Tuning a helical minibinder against a DUF721 protein

The starting design is a 70-residue minibinder that lays two helices across a mostly helical surface of its target, a DUF721 domain-containing protein from Pirellulaceae. All structures and binding effects described here are computed, with nothing measured.

Target sequence: MKPRRDDRSGQRGPQAMGDLVAGLMARSGYAQVQSADALQEAWSKAAGDAFAAHSRAGNINRGKLEVWVENSAISQAISFQKREILKQLQTALPDRRIEEIRIKVGRIN

Starting design: VSEEDYTEEEEELLEGYFEEAEEEFRRKFPGLDFDKLSEEDRERVREETLRLPIEAHRRFLEEVARRRAQ

The two are predicted to dock like this:
Amino acid sequence: MKPRRDDRSGQRGPQAMGDLVAGLMARSGYAQVQSADALQEAWSKAAGDAFAAHSRAGNINRGKLEVWVENSAISQAISFQKREILKQLQTALPDRRIEEIRIKVGRIN
Amino acid sequence: VSEEDYTEEEEELLEGYFEEAEEEFRRKFPGLDFDKLSEEDRERVREETLRLPIEAHRRFLEEVARRRAQ
């Protein structure tokens, strides 16, 4: 679904100082977005596109990657490949020091 | 956060369906080493990894609905 055609509307405000602040915020947020995008991309690659459609990667806390899934069937499906998924995450993001995947059932929107 | 108010009996039933799915998975892919599979077999494994638990969960929900309708 692609109804978000209005994300360009953020440029309707005042121009002068607003442009400078927006640039600084975008650079700050860009680094954060890249980091989050890299994590989600690594998750999708490690788990597969089908699992990514029914899950989302959350935060990493003390080496434990939080993963939210739609229901316990998806949780069980990930468990079949948990060791391989973890191995691929560690290979893709070694500096994140992911040691474990913690699966939680909940909303993924 | 929870998958609703399943009774302890219902939770045990769900676990049984997932155990059957895991047993079937192991029979289809004994001694699985993902890095040593052909690309065709990797895709087969990923498809079954998703299909088996989803099918087991569907069967569980149907059985629970049957029992609660009694």

From the binder's first helix, Phe18 lies against target Ser72, Ala73 and Gln76, while binder Glu22 and Phe25 meet target Phe80. The second helix runs Thr49, Leu50, Pro53, Ile54 and His57 along a largely nonpolar patch that includes target Phe51, Ala73, Ile74 and Ala77. Binder loops add polar links: Glu3 hydrogen-bonds to target Ser72, and Asp35 forms a salt bridge with target Lys87.

Each variant is built from, and compared with, the best design so far, called the parent. Substitutions always refer to the binder.

1. Problem: What does V64A do in the second helix? Solution: It is predicted to be helpful. Neither valine nor alanine makes lasting contact with the target, so the contacts do not explain the gain, though alanine's greater preference for helices may contribute. This variant becomes the parent.

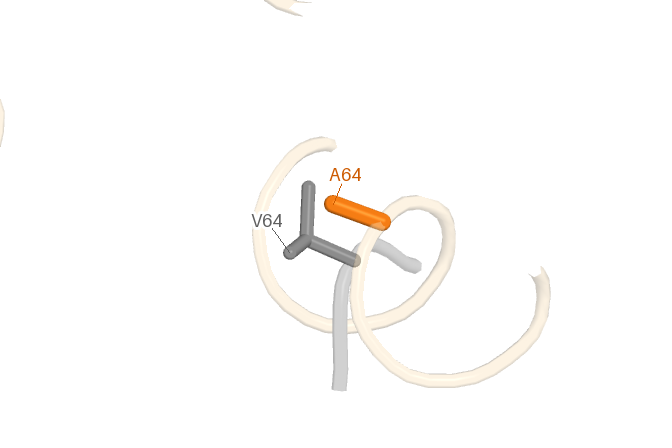
V64A, with the old side chain gray and the new one orange; target residues, blue in close-ups, are too distant to appear here. The close-ups each come from a single predicted structure, whose polar contacts are dashed; the text follows the consensus of the predictions, so the two can differ.

2. Problem: How do G16A, K28R and F34I fare together? Solution: The modelled interface deteriorates sharply, and the parent stays. Of the replaced residues, only loop residue Phe34 steadily touches the target, at Gln81 and Glu84. Losing its broad ring may matter, but the variant cannot be placed reliably and the substitutions cannot be separated.

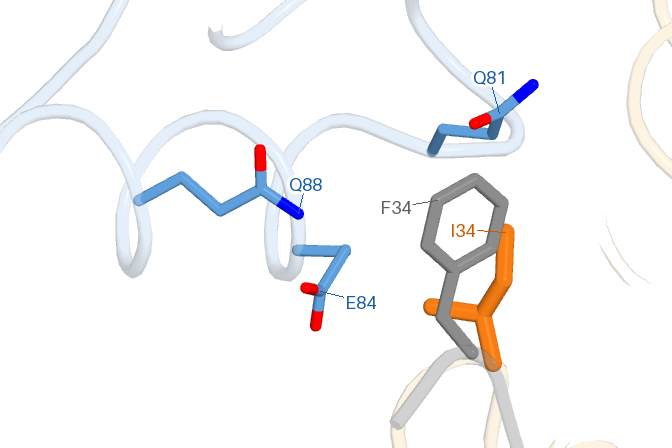
F34I beside target Gln81, Glu84 and Gln88.

3. Problem: What follows from F18L, E22F and D35W? Solution: The set is computed to be very unfavorable and is dropped. No dependable binding arrangement emerges. Possible costs include removing the ring beside target Ala73, adding bulk near target Phe80, and giving up the negative charge that pairs with target Lys87.

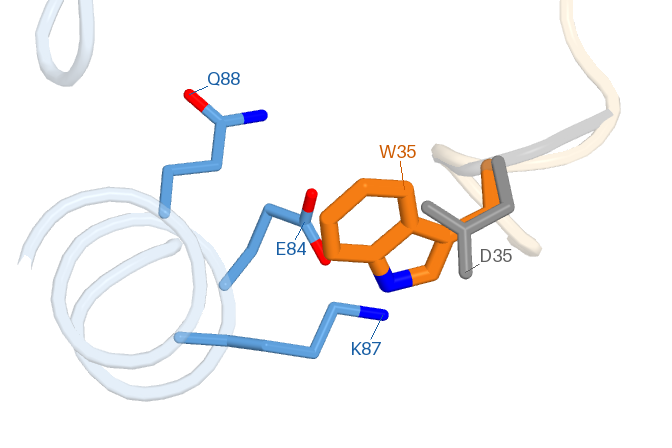
D35W, overlaid on the parent's pose, with target Glu84, Lys87 and Gln88.

4. Problem: What about E3T with R26L? Solution: The pair is predicted to be harmful, so the parent stands. Binder Glu3 hydrogen-bonds to target Ser72, which the shorter threonine does not, and binder Leu26 loses arginine's glancing contact with target Phe80. Binder Glu4 takes over the hydrogen bonds, apparently without making up for everything, as binder Thr49 also leaves target Phe51 and Ala77.

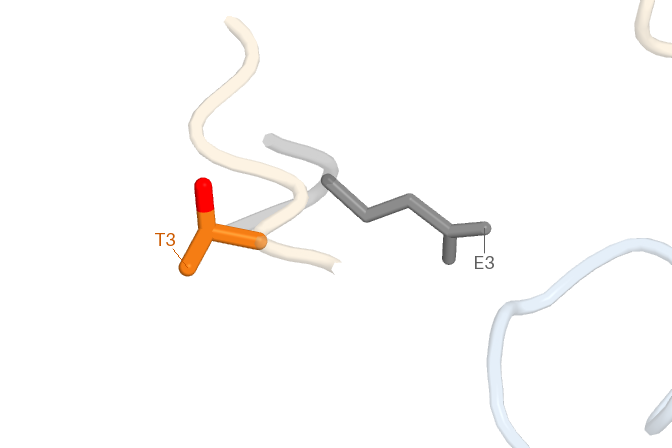
E3T, with the parent overlaid on the new pose and no target residue near enough to draw.

5. Problem: What happens with H57Y alone? Solution: This variant is less likely to bind, by the model, and is set aside. Binder His57 rests against target Ala73. The larger tyrosine may fit poorly in this parent, but the variant's placement is too uncertain to tell.

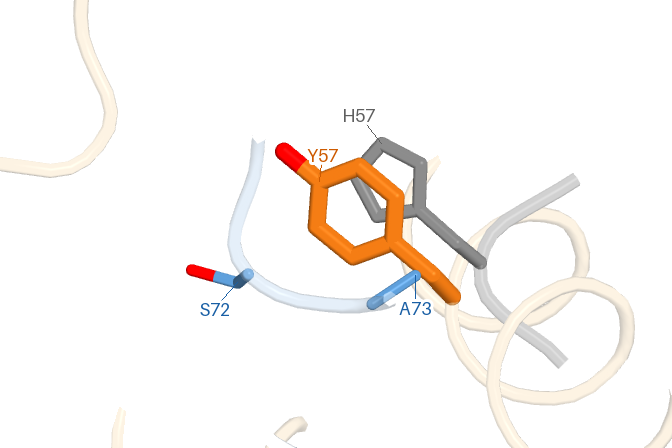
H57Y near target Ser72 and Ala73.

6. Problem: How does the second helix take R46I and P53K? Solution: They are predicted to be very harmful, and neither is kept. Binder Arg46 only grazes the target, whereas Pro53 nestles among target Ala73, Gln76, Ala77 and Phe80. A long, charged lysine plausibly suits that snug site badly, although there is no trustworthy structure to confirm it.

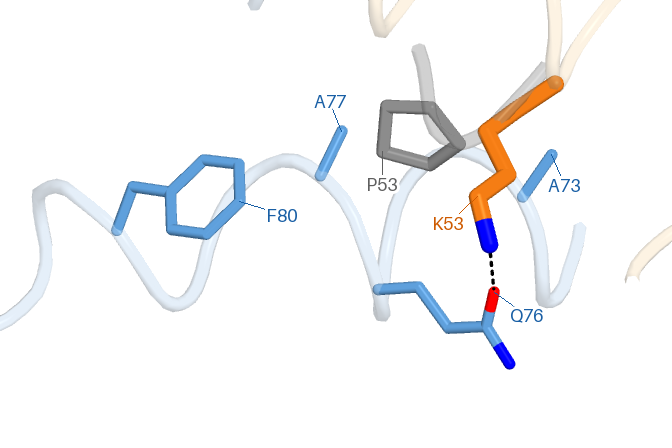
P53K among target Ala73, Gln76, Ala77 and Phe80.

7. Problem: What do V45N, P53S and H57T do? Solution: The result is computed to be strongly unfavorable, leaving the parent in place. Binder Val45 merely brushes target Gln81, but Pro53 and His57 both cover target Ala73. Small polar replacements may weaken that cover or the helix itself; where the variant would sit is unclear.

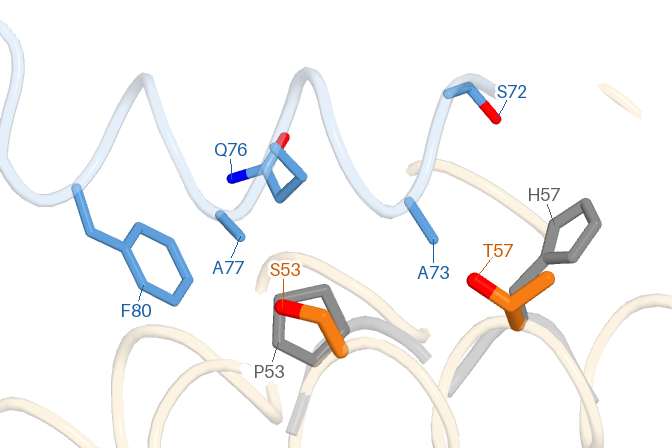
P53S and H57T, overlaid on the parent's pose, with target Ser72, Ala73, Gln76, Ala77 and Phe80.

8. Problem: What comes of D35E, P53N and H57Y? Solution: The modelled interface improves greatly, making this the new parent. Binder Glu35 keeps the salt bridge to target Lys87, Asn53 keeps proline's neighbors except target Phe80, and Tyr57 reaches target Asn71 as well as Ala73. Binder Glu43 gains a hydrogen bond to the backbone of target Asp49, while binder Thr49 loses target Phe51 and Gln81. Since H57Y alone was unfavorable, context seems to matter. Perhaps removing proline lets the helix settle differently, though no single substitution can claim the credit.

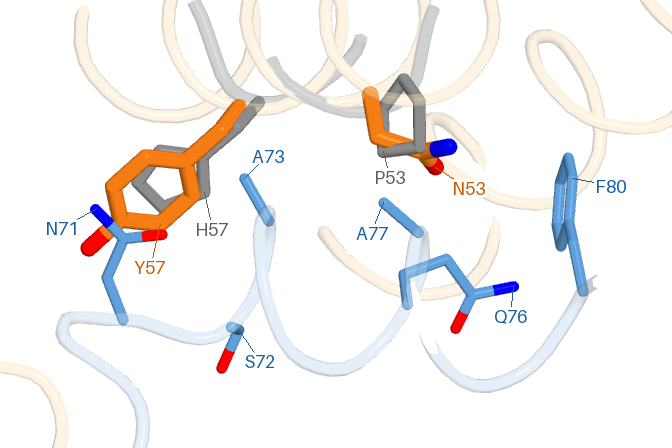
P53N and H57Y with target Asn71, Ser72, Ala73, Gln76, Ala77 and Phe80.

9. Problem: Where do E22M, E43T and T49H lead? Solution: Binding becomes far less likely, by the model, and the set is discarded. Binder His49 retains threonine's contacts, but Met22 leaves target Phe80 and Thr43 loses the hydrogen bonds to the target backbone at Asp49 and Ala50. The salt bridge to target Lys87 also disappears. The lost polar links probably share the blame.

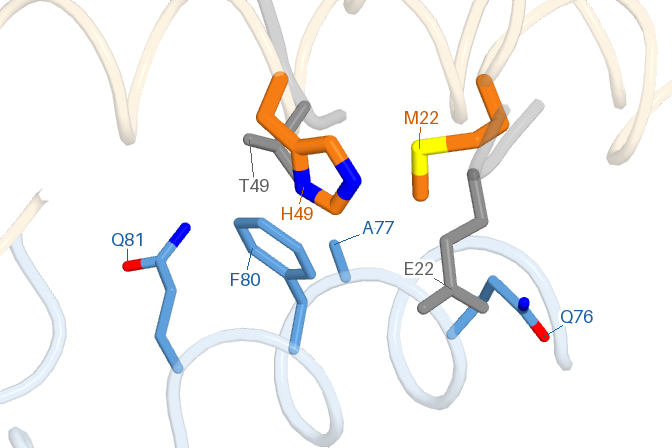
T49H and E22M with target Gln76, Ala77, Phe80 and Gln81.

10. Problem: What is the effect of Y6R and F25L? Solution: The pair is computed to be favorable and is carried forward. In the binder's opening loop, Arg6 hydrogen-bonds to target Ser72, where tyrosine had no regular partner. Binder Leu25 still meets target Phe80, now joined by binder Phe34. The gain could come from the new bond, the rearranged nonpolar contacts, or both.

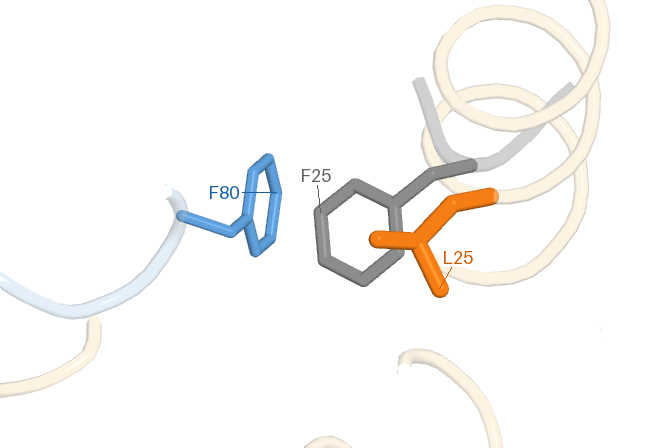
F25L next to target Phe80.

11. Problem: How do L50P and N53G play out? Solution: The modelled interface deteriorates severely, so the parent remains. Binder Leu50 covers target Ala50, Phe51 and Ala77, with binder Asn53 a turn along the helix. Proline and glycine both tend to destabilize helices and offer less surface, which may be why no convincing complex forms.

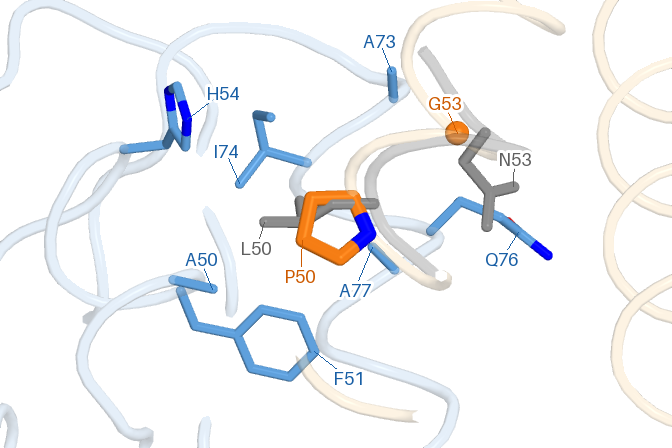
L50P and N53G, overlaid on the parent's pose, with target residues including Ala50, Phe51, Ala73 and Ala77.

12. Problem: What about L25F, N53F and Y57G? Solution: Together they are predicted to be harmless but bring no clear gain, and the parent stays. Binder Phe25 and Phe53 both touch target Phe80, while Gly57 gives up tyrosine's contacts with target Asn71, Ser72 and Ala73. The ring at position 53 and new hydrogen bonds from binder Glu22 and Arg46 may offset the losses.

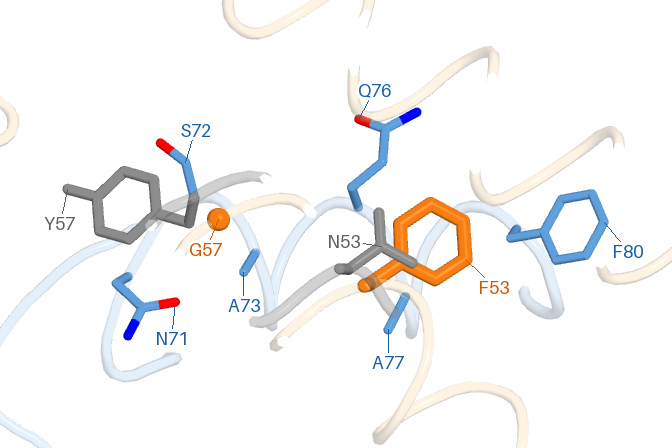
N53F and Y57G with target Asn71, Ser72, Ala73, Gln76, Ala77 and Phe80.

13. Problem: What does I54Y change? Solution: It is computed to be highly unfavorable and is not kept. Binder Ile54 sits against target Ile74, a natural pairing of nonpolar side chains. Tyrosine only skims that residue and the binder shifts, suggesting that the ring is too large for the site.

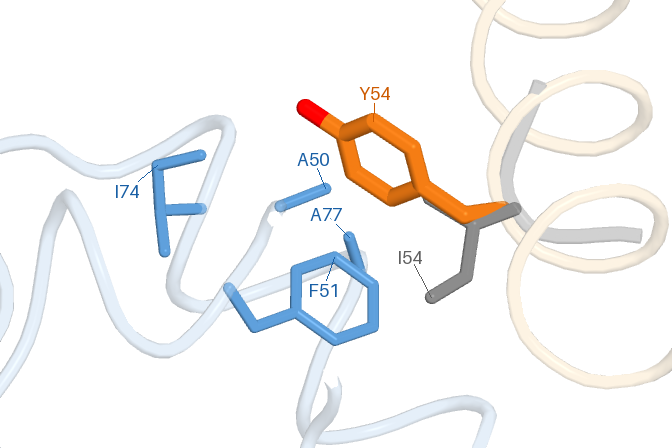
I54Y, with the parent overlaid on the new pose, near target Ala50, Phe51, Ile74 and Ala77.

14. Problem: How does the charge reversal R26D fare? Solution: It is computed to be neutral, and the parent is retained. Both side chains make only a passing contact with target Phe80, so charge seems to matter little at this spot on the first helix.

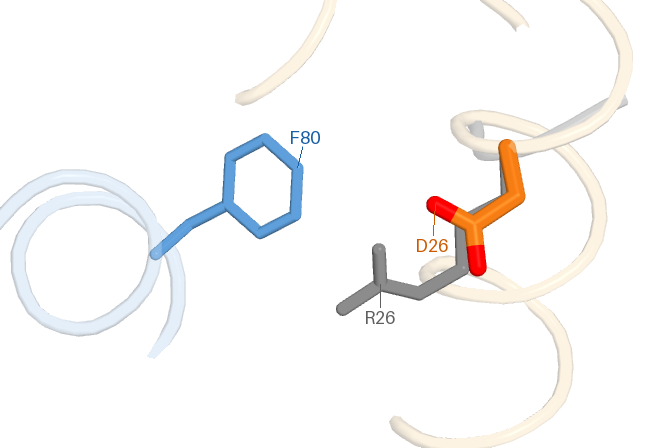
R26D near target Phe80.

15. Problem: What happens with L50Q? Solution: It is predicted to be very harmful and is dropped. Leucine's neighbors, target Ala50, Phe51 and Ala77, are all nonpolar, and with glutamine the binder has no reliable placement. The likely cost is burying a polar amide against side chains that cannot hydrogen-bond to it.

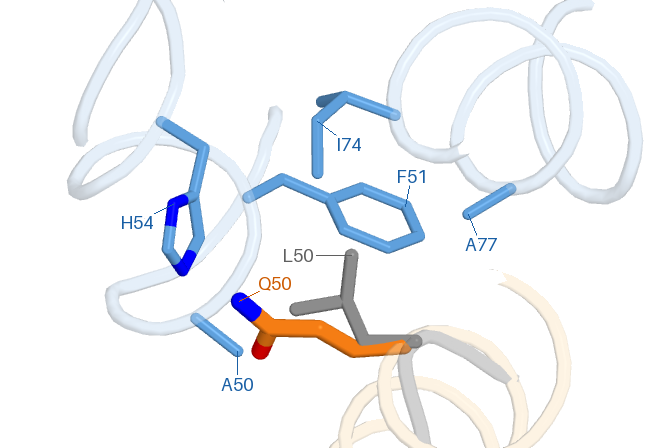
L50Q, overlaid on the parent's pose, with target Ala50, Phe51, His54, Ile74 and Ala77.

16. Problem: What does F18T do in the first helix? Solution: The modelled interface deteriorates, and the parent stands. Phenylalanine spans target Ser72, Ala73 and Gln76, whereas threonine reaches only the last of these. The site appears to reward a broad side chain.

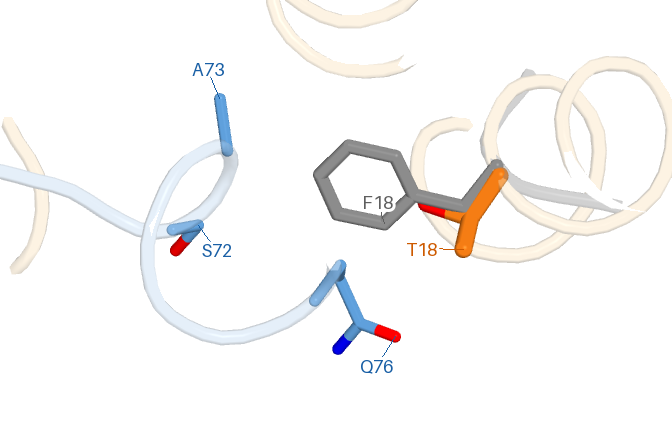
F18T beside target Ser72, Ala73 and Gln76.

17. Problem: What results from E43F with L50E? Solution: By the model, this variant is much less likely to bind, and it is rejected. Its position on the target is unresolved. Phenylalanine cannot reproduce glutamate's hydrogen bonds to the target backbone at Asp49 and Ala50, and binder Glu50 would bring charge to a nonpolar patch. Either could explain the drop.

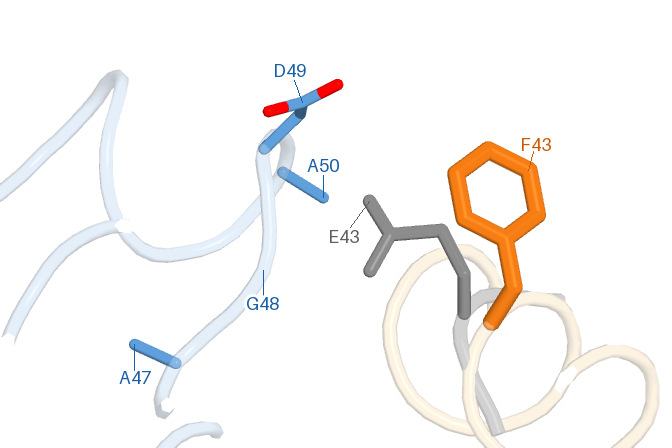
E43F, overlaid on the parent's pose, with target Ala47, Gly48, Asp49 and Ala50.

The best design overall is variant 10, which carries Y6R, F25L, D35E, P53N, H57Y and V64A. It is predicted to be far more likely to bind than the start, and its interface is modelled with confidence.

Final design: VSEEDRTEEEEELLEGYFEEAEEELRRKFPGLDFEKLSEEDRERVREETLRLNIEAYRRFLEEAARRRAQ

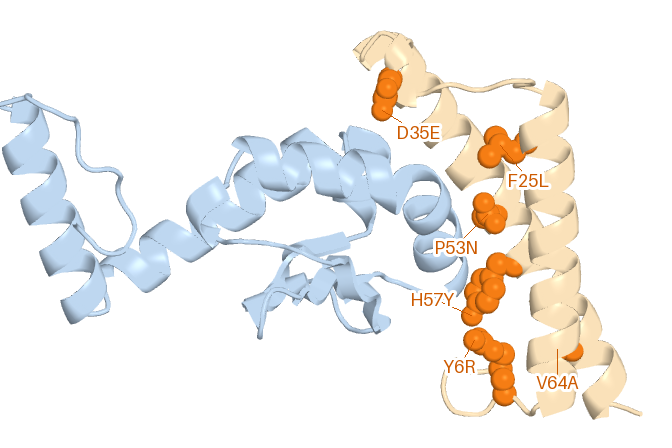
The final complex, with the target pale blue, the binder pale orange and side chains that differ from the start as orange spheres.

What does this target want from a binder? The predictions most clearly favor a well-fitted nonpolar center: binder Leu50 against target Ala50, Phe51 and Ala77, binder Ile54 against target Ile74, and a broad ring at binder position 18 across target Ser72, Ala73 and Gln76. Nearby, binder Leu25, Phe34 and Thr49 gather around target Phe80.

At the rim, the predictions favor long polar side chains, though this evidence comes from combined substitutions. Binder Glu3 and Arg6 bond to target Ser72, binder Glu35 pairs with target Lys87, and binder Glu43 and Arg46 reach the target backbone between Ala47 and Ala50. Binder positions 53 and 57 are best chosen together: asparagine with tyrosine and phenylalanine with glycine both appear in designs that fare well.

The predictions argue against a polar side chain or proline at binder position 50, a bulky ring at 54 and a small residue at 18, and they suggest caution about removing the acidic side chains at 3, 35 and 43.